# Designing a minibinder for a steroid dehydrogenase

The target is 3 beta-hydroxysteroid dehydrogenase/Delta 5-->4-isomerase from Mycolicibacterium chubuense.

Target sequence: MGDASLTTELGRVLVTGGSGFVGANLVTTLLDRGLEVRSFDRAPSPLSAHPRLETVEGDITDPEVVARAVAGIDTVIHTAAIIDLMGGASVTEEYRRRSFAVNVTGTENLVRAAQAAGVQRFVYTASNRFSNKDGLLAALGRGTTRRRGPSAPAS

Starting binder: MNEIERELIEEGIALFRILREVYDDPEEVIEDVLANIGEFHRPYLPDASPEAAREFARELRRRLEEEIQ

This is the structural model for those sequences.
């Protein structure tokens, strides 16, 4: 039982950062709406087992792992920057630089994999706009109609 | 502007270029990059004033707007 219109629009959803605070709440919300969700994170998922939830543990900077995570996915929701805030014990300059480099590299791997797999929607979630699931849901509505699939300007 | 801020600007530009491959509206991408990079700026620069943070955000926006041209 769920939202048939939303399931048709989004298909199977990949949530990166799905073990973090924002990502896990988003995964829970999508599952409650009846969607099939794959959660991708380096950390184990804090969520109880669910028949429509698949969890994948992996490093977003590994393009081969990312390509597997994206396989069969219709919509990608990328929350990687939010993950670093939720795990944020380190304040060293080196850790912060590594986090930003990982975020950019991870986003590039994800975009490349989404393009190769024919993903229909790509939603990027900026970390400071989402402190709860209502903000994430509003951003999803904003992004779904403009992202008919990975695209770059043709020449 | 210090070296860390310059590096953050370059990373923001890289993220903008990546996201433009999947988003058609450049202004939306600018706002998303500013939100992401700006959120991390203050903790990395513990002596940064609110004015310095606003100056950084303005410079990053200016650089991203150059990418549209």
């Amino acid at each position: 039982m769920g939202d048939a219109s939303l399931t048709t629009e989004l298909g199977r959803v990949l949530v990166t950062g799905g073990s973090g605070f924002v990502g896990a709440n988003l995964v829970t919300t999508l599952l409650d709406r009846g969607l099939e969700v794959r959660s991708f994170d380096r950390a184990p998922s804090p969520l109880s087992a669910h028949p429509r939830l698949e969890t994948v543990e992996g490093d977003i900077t590994d393009p081969e792992v990312v390509a597997r995570a994206v396989a069969g996915i219709d919509t990608v929701i990328h929350t990687a920057a939010i993950i670093d805030l939720m795990g944020g014990a380190s304040v060293t300059e080196e850790y912060r630089r590594r986090s930003f480099a990982v975020n950019v590299t991870g986003t590039e791997n994800l975009v490349r994999a989404a393009q190769a797999a024919g993903v229909q929607r790509f939603v990027y979630t900026a970390s400071n706009r989402f402190s709860n699931k209502d903000g994430l849901l509003a951003a999803l509505g904003r992004g779904t109609t403009r992202r008919r699939g990975p695209s770059a300007p043709a020449s | 502007m210090n070296e860390i801020e310059r590096e953050l600007i370059e990373e923001g530009i890289a993220l903008f270029r990546i996201l433009r491959e999947v988003y058609d509206d450049p202004e939306e991408v600018i706002e998303d990059v500013l939100a992401n990079i700006g959120e991390f700026h203050r903790p990395y620069l513990p002596d940064a004033s609110p004015e310095a943070a606003r100056e950084f955000a303005r410079e990053l926006r200016r650089r991203l707007e150059e990418e549209i041209q």

Every structure and binding outcome here is a prediction from a computed model of the interface, not a measurement.

## The two helices and their connecting loop

Problem: The binder's helix 1 rests Leu19 on target Tyr124, and Val22 on target Val111 and Phe122. Can I order asparagine in place of Leu19 and glutamine in place of Val22 without worrying about losing binding?

Solution: No, predicted binding drops sharply. The mutant has no reliable placement on the target, probably because polar amides are poor partners for this hydrophobic patch.

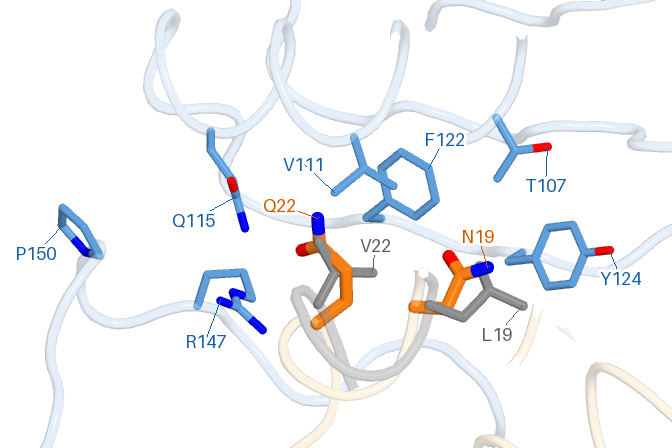
Asparagine in place of Leu19 and glutamine in place of Val22 near target Val111, Phe122 and Tyr124, with old side chains gray, new ones orange and target residues blue. In every panel, a dashed line is a polar contact in that particular model; the text follows the consensus of the predictions, so the two can differ.

Problem: On binder helix 2, Asn36 hydrogen-bonds to target Asn103 and Tyr124, while Pro43 has no lasting partner. How do lysine in place of Asn36 and glutamate in place of Pro43 affect recognition?

Solution: Predicted recognition suffers badly, and no convincing complex forms. A long, charged lysine may be unable to reproduce the compact amide's hydrogen bonds, though the glutamate could also contribute.

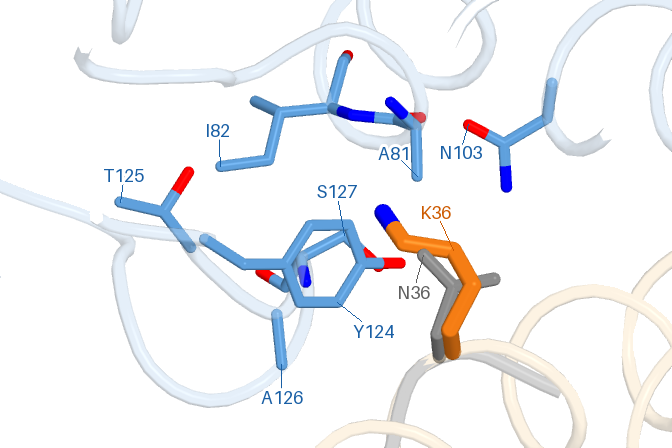
Lysine in place of Asn36, laid onto the earlier design's pose near target Asn103 and Tyr124.

Problem: Binder Glu11, on helix 1, touches target Phe100. Binder Asp32, on helix 2, touches target Tyr124 and forms salt bridges with Arg129 and Arg142. Which way does affinity move with isoleucine in place of Glu11 and phenylalanine in place of Asp32?

Solution: Steeply downward in the prediction, leaving the binder's position uncertain. One plausible cost is that phenylalanine offers those arginines no negative charge.

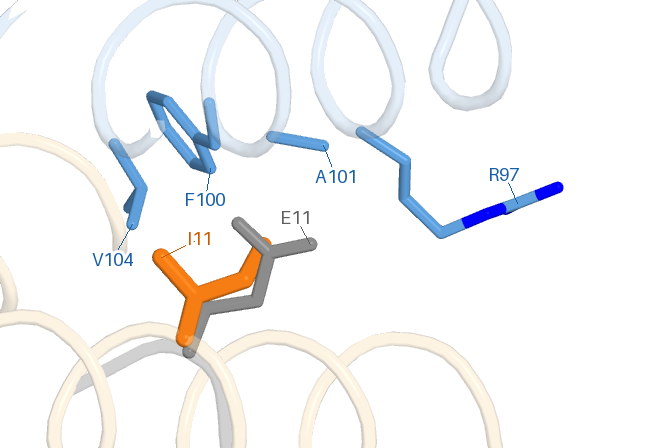
Isoleucine in place of Glu11, near target Phe100 and Val104.

Problem: Binder Leu19 meets target Tyr124, binder loop residue Tyr23 hydrogen-bonds to the backbone of target Phe122 and Tyr124, and binder Ala35 grazes target Ala126. What verdict describes the effect of histidine in place of Leu19, lysine in place of Tyr23 and arginine in place of Ala35?

Solution: Decline, predicted to be large. No clear binding arrangement emerges. Losing leucine's hydrophobic contact may matter, as may adding positive charges near an arginine-rich surface.

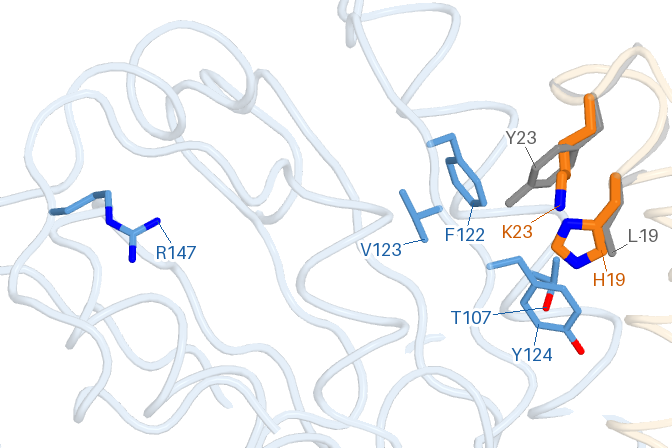
Histidine in place of Leu19 and lysine in place of Tyr23, near target Phe122, Tyr124 and Arg147.

## The far ends of the helices

Problem: Binder Glu21 forms a salt bridge with target Arg112, and binder Tyr44 lies against target Arg96 and Phe100. Could you tell me whether arginine in place of Glu21 and phenylalanine in place of Tyr44 are likely to hurt the interaction?

Solution: No, they are predicted to help, and this mutant becomes the working design. Binder Arg21 touches target Val111 and Arg112 and hydrogen-bonds to Gln115, while binder Phe44 adds target Val91 to its contacts. The new hydrogen bond and a more hydrophobic ring may together outweigh having two positive charges close by.

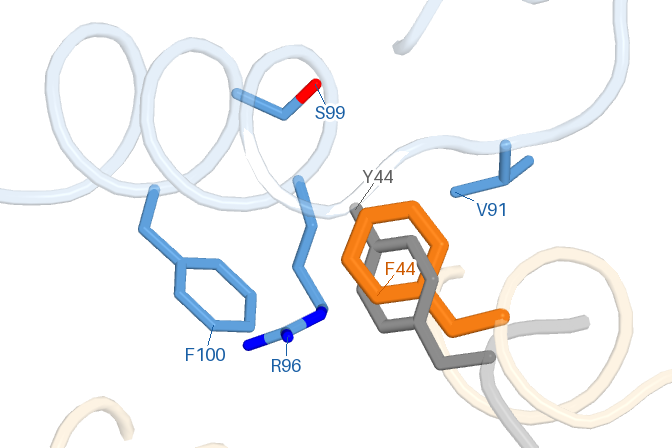
Phenylalanine in place of Tyr44, near target Val91, Arg96 and Phe100.

Problem: Binder Arg21 now meets target Val111, Arg112 and Gln115, and binder Tyr23 still bonds to the target backbone at Phe122 and Tyr124. Can I order tyrosine in place of Arg21 and phenylalanine in place of Tyr23 without risking binding?

Solution: No, binding is expected to fall a long way. Binder Tyr21 keeps only a backbone hydrogen bond to target Gln115, and binder Phe23, lacking a hydroxyl, simply leans on target Arg146. Both positions lose contacts, so the cost cannot be assigned to either alone.

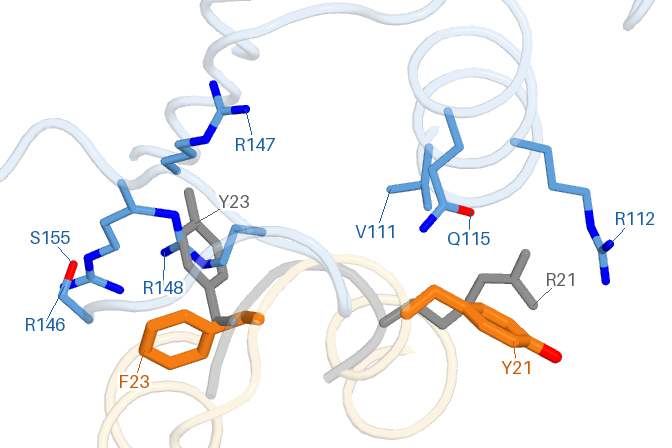
Tyrosine in place of Arg21 and phenylalanine in place of Tyr23, near target Gln115 and Arg146.

Problem: Binder Ile18 nestles among target Val104, Thr107, Glu108 and Val111. Binder Leu19 meets target Tyr124, and binder Phe40 meets target Ile83 and Asn103. What happens to recognition with valine in place of Ile18, alanine in place of Leu19 and arginine in place of Phe40?

Solution: Modelled recognition suffers greatly, with no dependable fit. Smaller side chains probably leave gaps along helix 1, while arginine brings charge into a largely nonpolar contact.

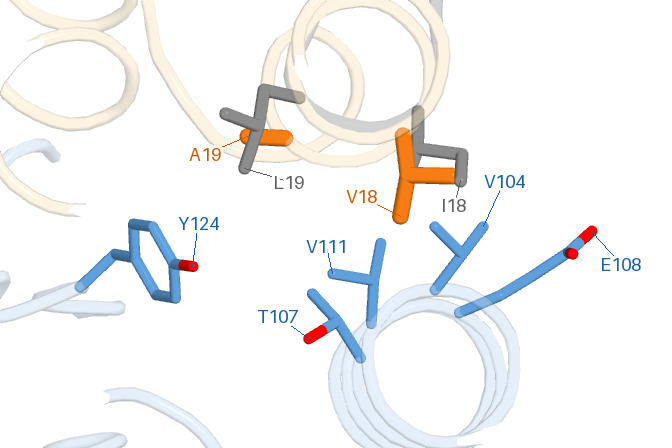
Valine in place of Ile18 and alanine in place of Leu19, near target Val104, Val111 and Tyr124.

## Around the target's Phe100 and Val104

Problem: On helix 1, binder Glu11 touches target Phe100 and Val104, and binder Ala14 only just reaches that valine. Which direction does affinity take with glutamine in place of Glu11 and arginine in place of Ala14?

Solution: Upward, by prediction, and both changes join the working design. Binder Gln11 keeps the same partners, while binder Arg14 lies along target Val104 and hydrogen-bonds to Thr105. Arginine's reach may help, and a neutral amide may suit this hydrophobic surface better than an acid.

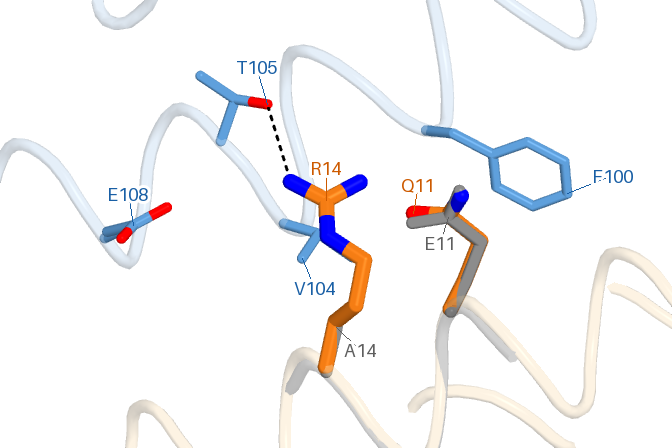
Glutamine in place of Glu11 and arginine in place of Ala14, near target Phe100, Val104 and Thr105.

Problem: Binder Ile4 touches target Arg96, and binder Phe40 sits against target Ile83, Ser99, Phe100 and Asn103. What follows from leucine in place of Ile4 and methionine in place of Phe40?

Solution: Decline, and a steep one in the model. Binder Leu4 merely brushes target Glu93 and Arg97, and binder Met40 finds no stable partner. A flexible chain seems a poor substitute for the broad ring, although position 4 loses packing too.

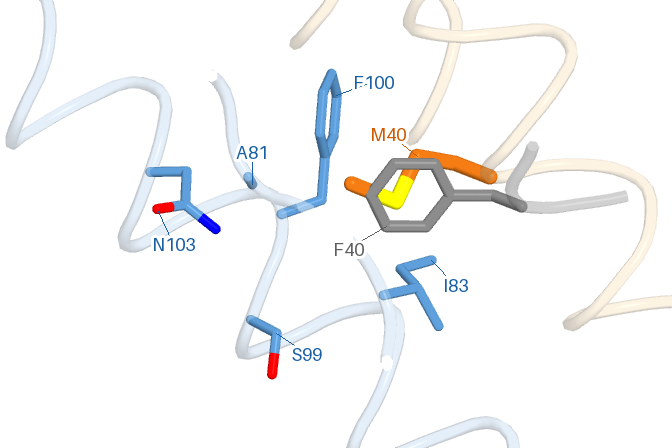
Methionine in place of Phe40, near target Ile83, Phe100 and Asn103.

Problem: Binder Gln11 contacts target Phe100 and Val104, while binder Glu28, on helix 2, makes no consistent contact. Are arginine in place of Gln11 and aspartate in place of Glu28 likely to hurt?

Solution: Yes, the predicted interaction is much weaker. Binder Arg11 keeps target Val104 but loses Phe100, and binder Asp28 only skims target Arg142 and its neighbours. Binder Asp32 also slips off target Tyr124, suggesting that the disturbance spreads across the interface.

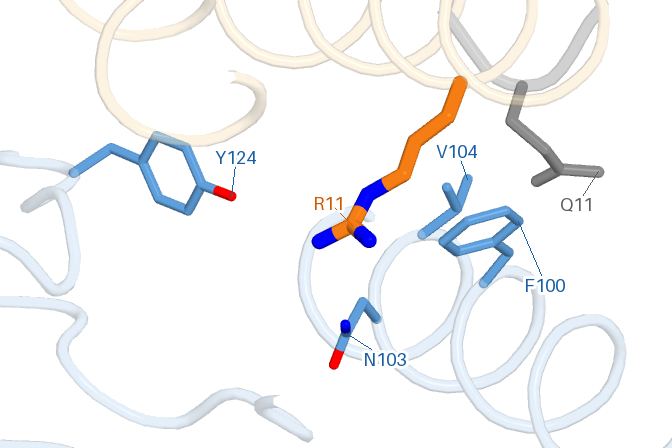
Arginine in place of Gln11, near target Phe100 and Val104.

Problem: Binder Glu7 and Leu8 both touch target Phe100, and the glutamate also pairs with target Arg96. Binder Glu39 hydrogen-bonds to target Asn128. Can I safely order leucine in place of Glu7, phenylalanine in place of Leu8 and valine in place of Glu39?

Solution: No, computed binding falls heavily, and the mutant cannot be placed with confidence. Nonpolar replacements cannot keep the salt bridge or hydrogen bond, and the added ring may crowd target Phe100.

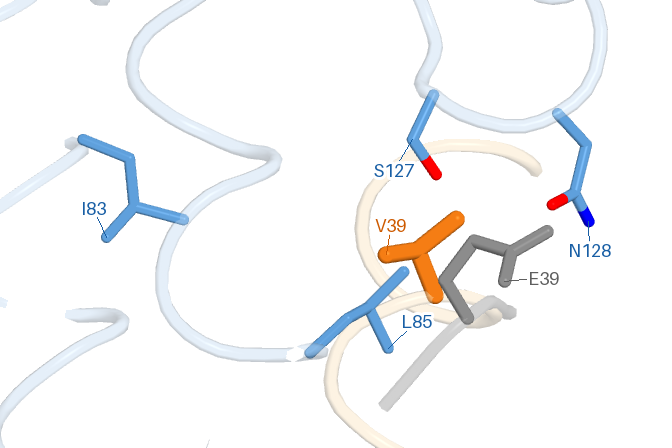
Valine in place of Glu39, near target Ile83 and Asn128.

Problem: Binder Ile18 fills the space between target Val104, Thr107, Glu108 and Val111, and binder Glu39 bonds to target Asn128. Could you help me understand how lysine in place of Ile18 and serine in place of Glu39 affect recognition?

Solution: Recognition is predicted to suffer severely, with no well-defined complex. Lysine would probably bury a charge between the target's valines, and serine may be too short to keep the hydrogen bond.

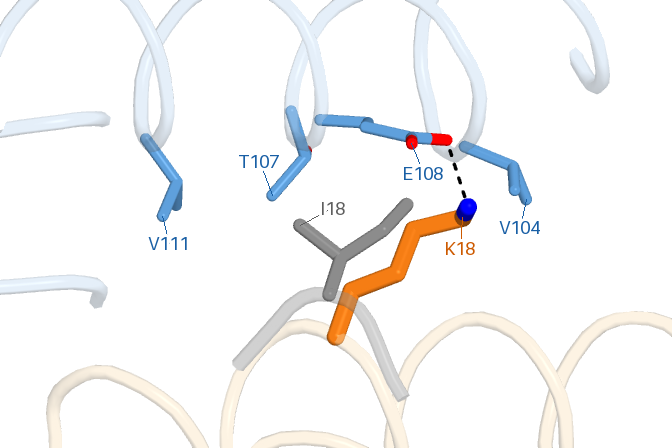
Lysine in place of Ile18, near target Val104, Thr107, Glu108 and Val111.

Problem: Binder Glu7 and Asp32 form salt bridges with target Arg96 and Arg129 respectively, and binder Ile18 spans target Val104 to Val111. Where does affinity go with aspartate in place of Glu7, threonine in place of Ile18 and glycine in place of Asp32?

Solution: Far downward, the model predicts. Both salt bridges disappear, and binder Thr18 loses target Val104 while keeping its other neighbours. All three replacements are smaller, so lost reach is a likely shared cause.

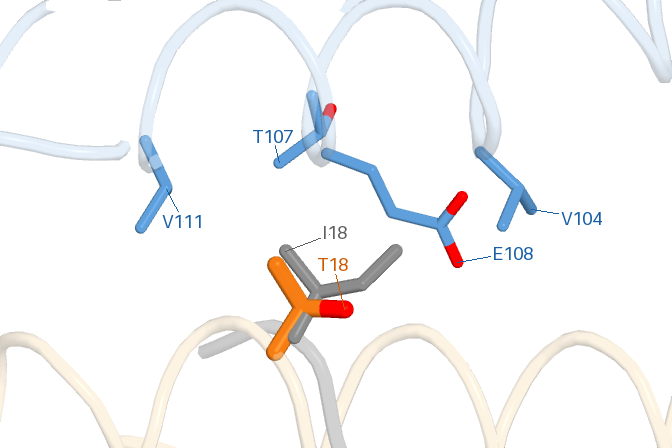
Threonine in place of Ile18, near target Val104, Thr107, Glu108 and Val111.

## Around the target's Val111, Gln115 and Tyr124

Problem: Binder Ile4 rests on target Arg96, while binder Arg21 touches target Val111 and Arg112 and hydrogen-bonds to Gln115. Which word sums up the binding consequence of aspartate in place of Ile4 and leucine in place of Arg21?

Solution: None. Predicted binding is about the same, and the working design stays as it is. The binder shifts, its Asp4 forms a salt bridge with target Arg97, and its Leu21 keeps target Val111 and a backbone hydrogen bond to Gln115. Binder Glu7 loses its bridge to target Arg96, so gains and losses may cancel.

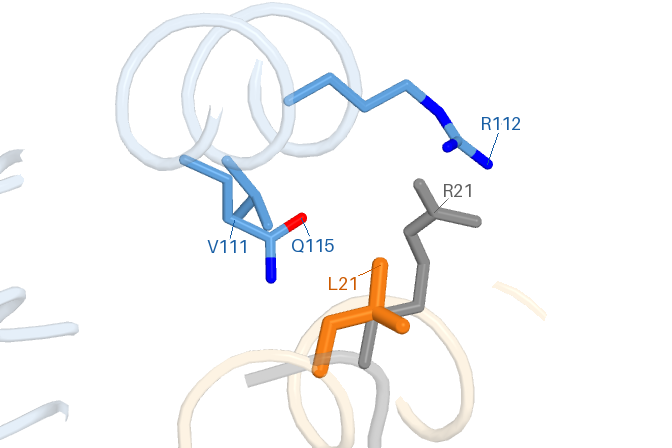
Leucine in place of Arg21, near target Val111, Arg112 and Gln115.

Problem: Binder Gln11 lies over target Phe100 and Val104, and binder Leu19 against target Tyr124. Would arginine in place of Gln11 and valine in place of Leu19 harm the interaction?

Solution: Yes, the predicted harm is large, and no trustworthy arrangement appears. Valine may fall short of the tyrosine, but arginine at position 11 also features in an earlier weakened mutant, so either could be responsible.

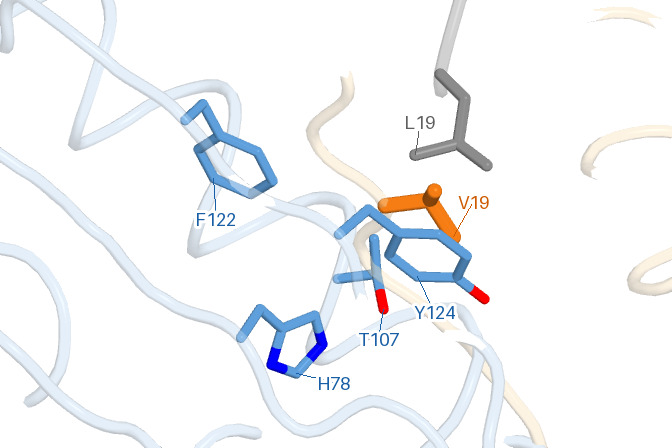
Valine in place of Leu19, laid onto the earlier design's pose near target Phe122 and Tyr124.

Problem: Binder Arg14 engages target Val104 and Thr105, binder Val22 lightly contacts target Val111, Gln115 and Phe122, and binder Phe40 sits by target Ile83 and Phe100. Can I order leucine in place of Arg14, aspartate in place of Val22 and leucine in place of Phe40 and still keep binding?

Solution: No, expected binding drops greatly, and the binder's placement is unresolved. Possible causes are a lost hydrogen bond, an acid facing hydrophobic residues and the missing aromatic ring.

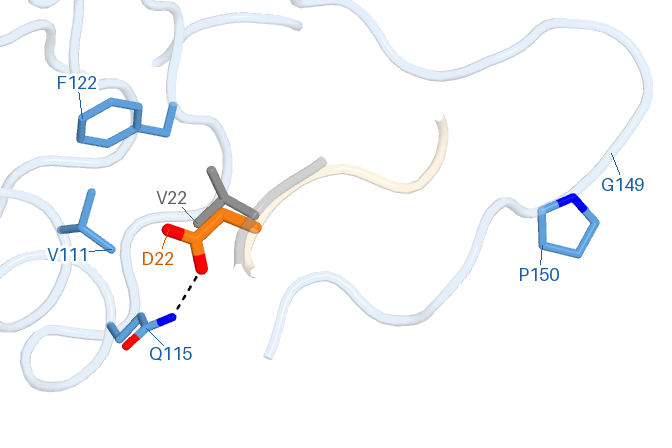
Aspartate in place of Val22, near target Val111, Gln115 and Phe122.

## Helix 2 and the turn from helix 1

Problem: Binder Arg21 reaches target Val111, Arg112 and Gln115, and binder Phe40 covers target Ile83, Ser99, Phe100 and Asn103. How does recognition respond to alanine in place of Arg21 and isoleucine in place of Phe40?

Solution: It suffers badly in the prediction. Binder Ala21 hardly reaches the target, and binder Ile40 touches target Ala81 and Ile83 but loses the target helix. Both side chains may be too small to fill the vacated space.

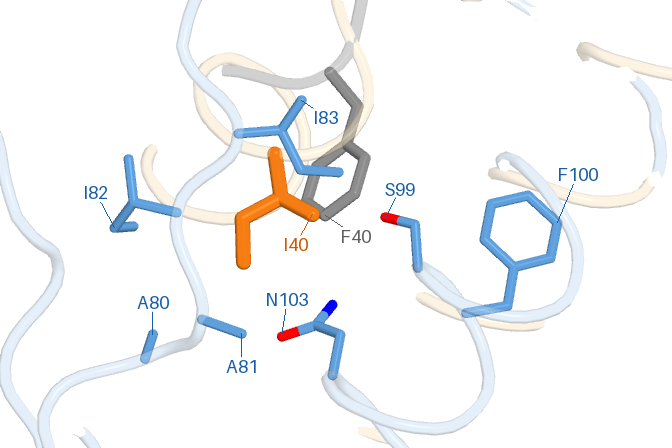
Isoleucine in place of Phe40, near target Ala81, Ile83 and Phe100.

Problem: Binder Met1 has no regular partner, binder Tyr23 bonds to the backbone of target Phe122 and Tyr124 and touches Arg146, and binder Pro43 meets target Leu85. Which way does affinity move with proline in place of Met1, asparagine in place of Tyr23 and valine in place of Pro43?

Solution: Predicted affinity moves upward, and all three changes are kept. Binder Val43 still meets target Leu85, while binder Pro1 and Asn23 make no persistent contact. These contacts do not explain the gain, but the tyrosine's hydrogen bonds are evidently dispensable in this combination.

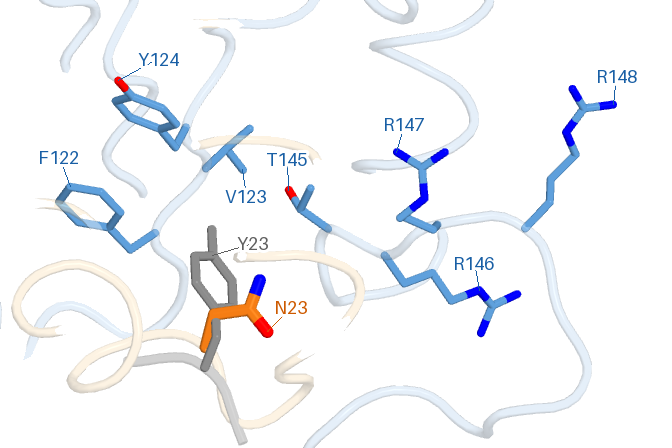
Asparagine in place of Tyr23, near target Phe122, Tyr124 and Arg146.

## The whole interface

That last mutant is the best overall, predicted to bind far better than the start. It carries Pro1, Gln11, Arg14, Arg21, Asn23, Val43 and Phe44.

Final binder: PNEIERELIEQGIRLFRILRRVNDDPEEVIEDVLANIGEFHRVFLPDASPEAAREFARELRRRLEEEIQ

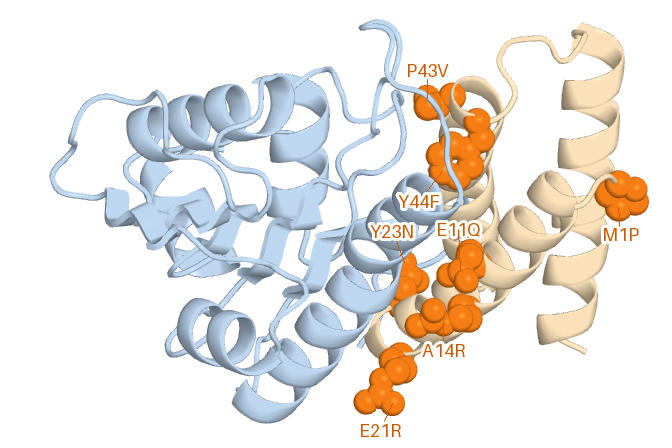
The final complex, with the target pale blue, the binder pale orange and side chains that differ from the start as orange spheres.

Because every mutant combines changes, preferences at single positions are inferences. On binder helix 1, the predictions favor a hydrophobic stripe of Leu8, Leu15, Ile18, Leu19 and Val22, covering target Phe100, Val104, Thr107, Val111, Phe122 and Tyr124. On helix 2, they favor phenylalanines at 40 and 44, against the target helix around Ser99.

Around that core, they favor polar side chains with enough reach: acids at binder positions 7 and 32 for target Arg96 and Arg129, asparagine at 36 for target Asn103 and Tyr124, and neutral glutamine at 11. Long side chains suit binder positions 14 and 21, where the final arginines pair with target Glu108 and hydrogen-bond to target Gln115 respectively.

The predictions argue against shrinking binder Ile18 or Leu19, putting polar or charged groups into the hydrophobic stripe, placing arginine at 11, removing the polar anchors, or trading the ring of Phe40 for a nonaromatic side chain.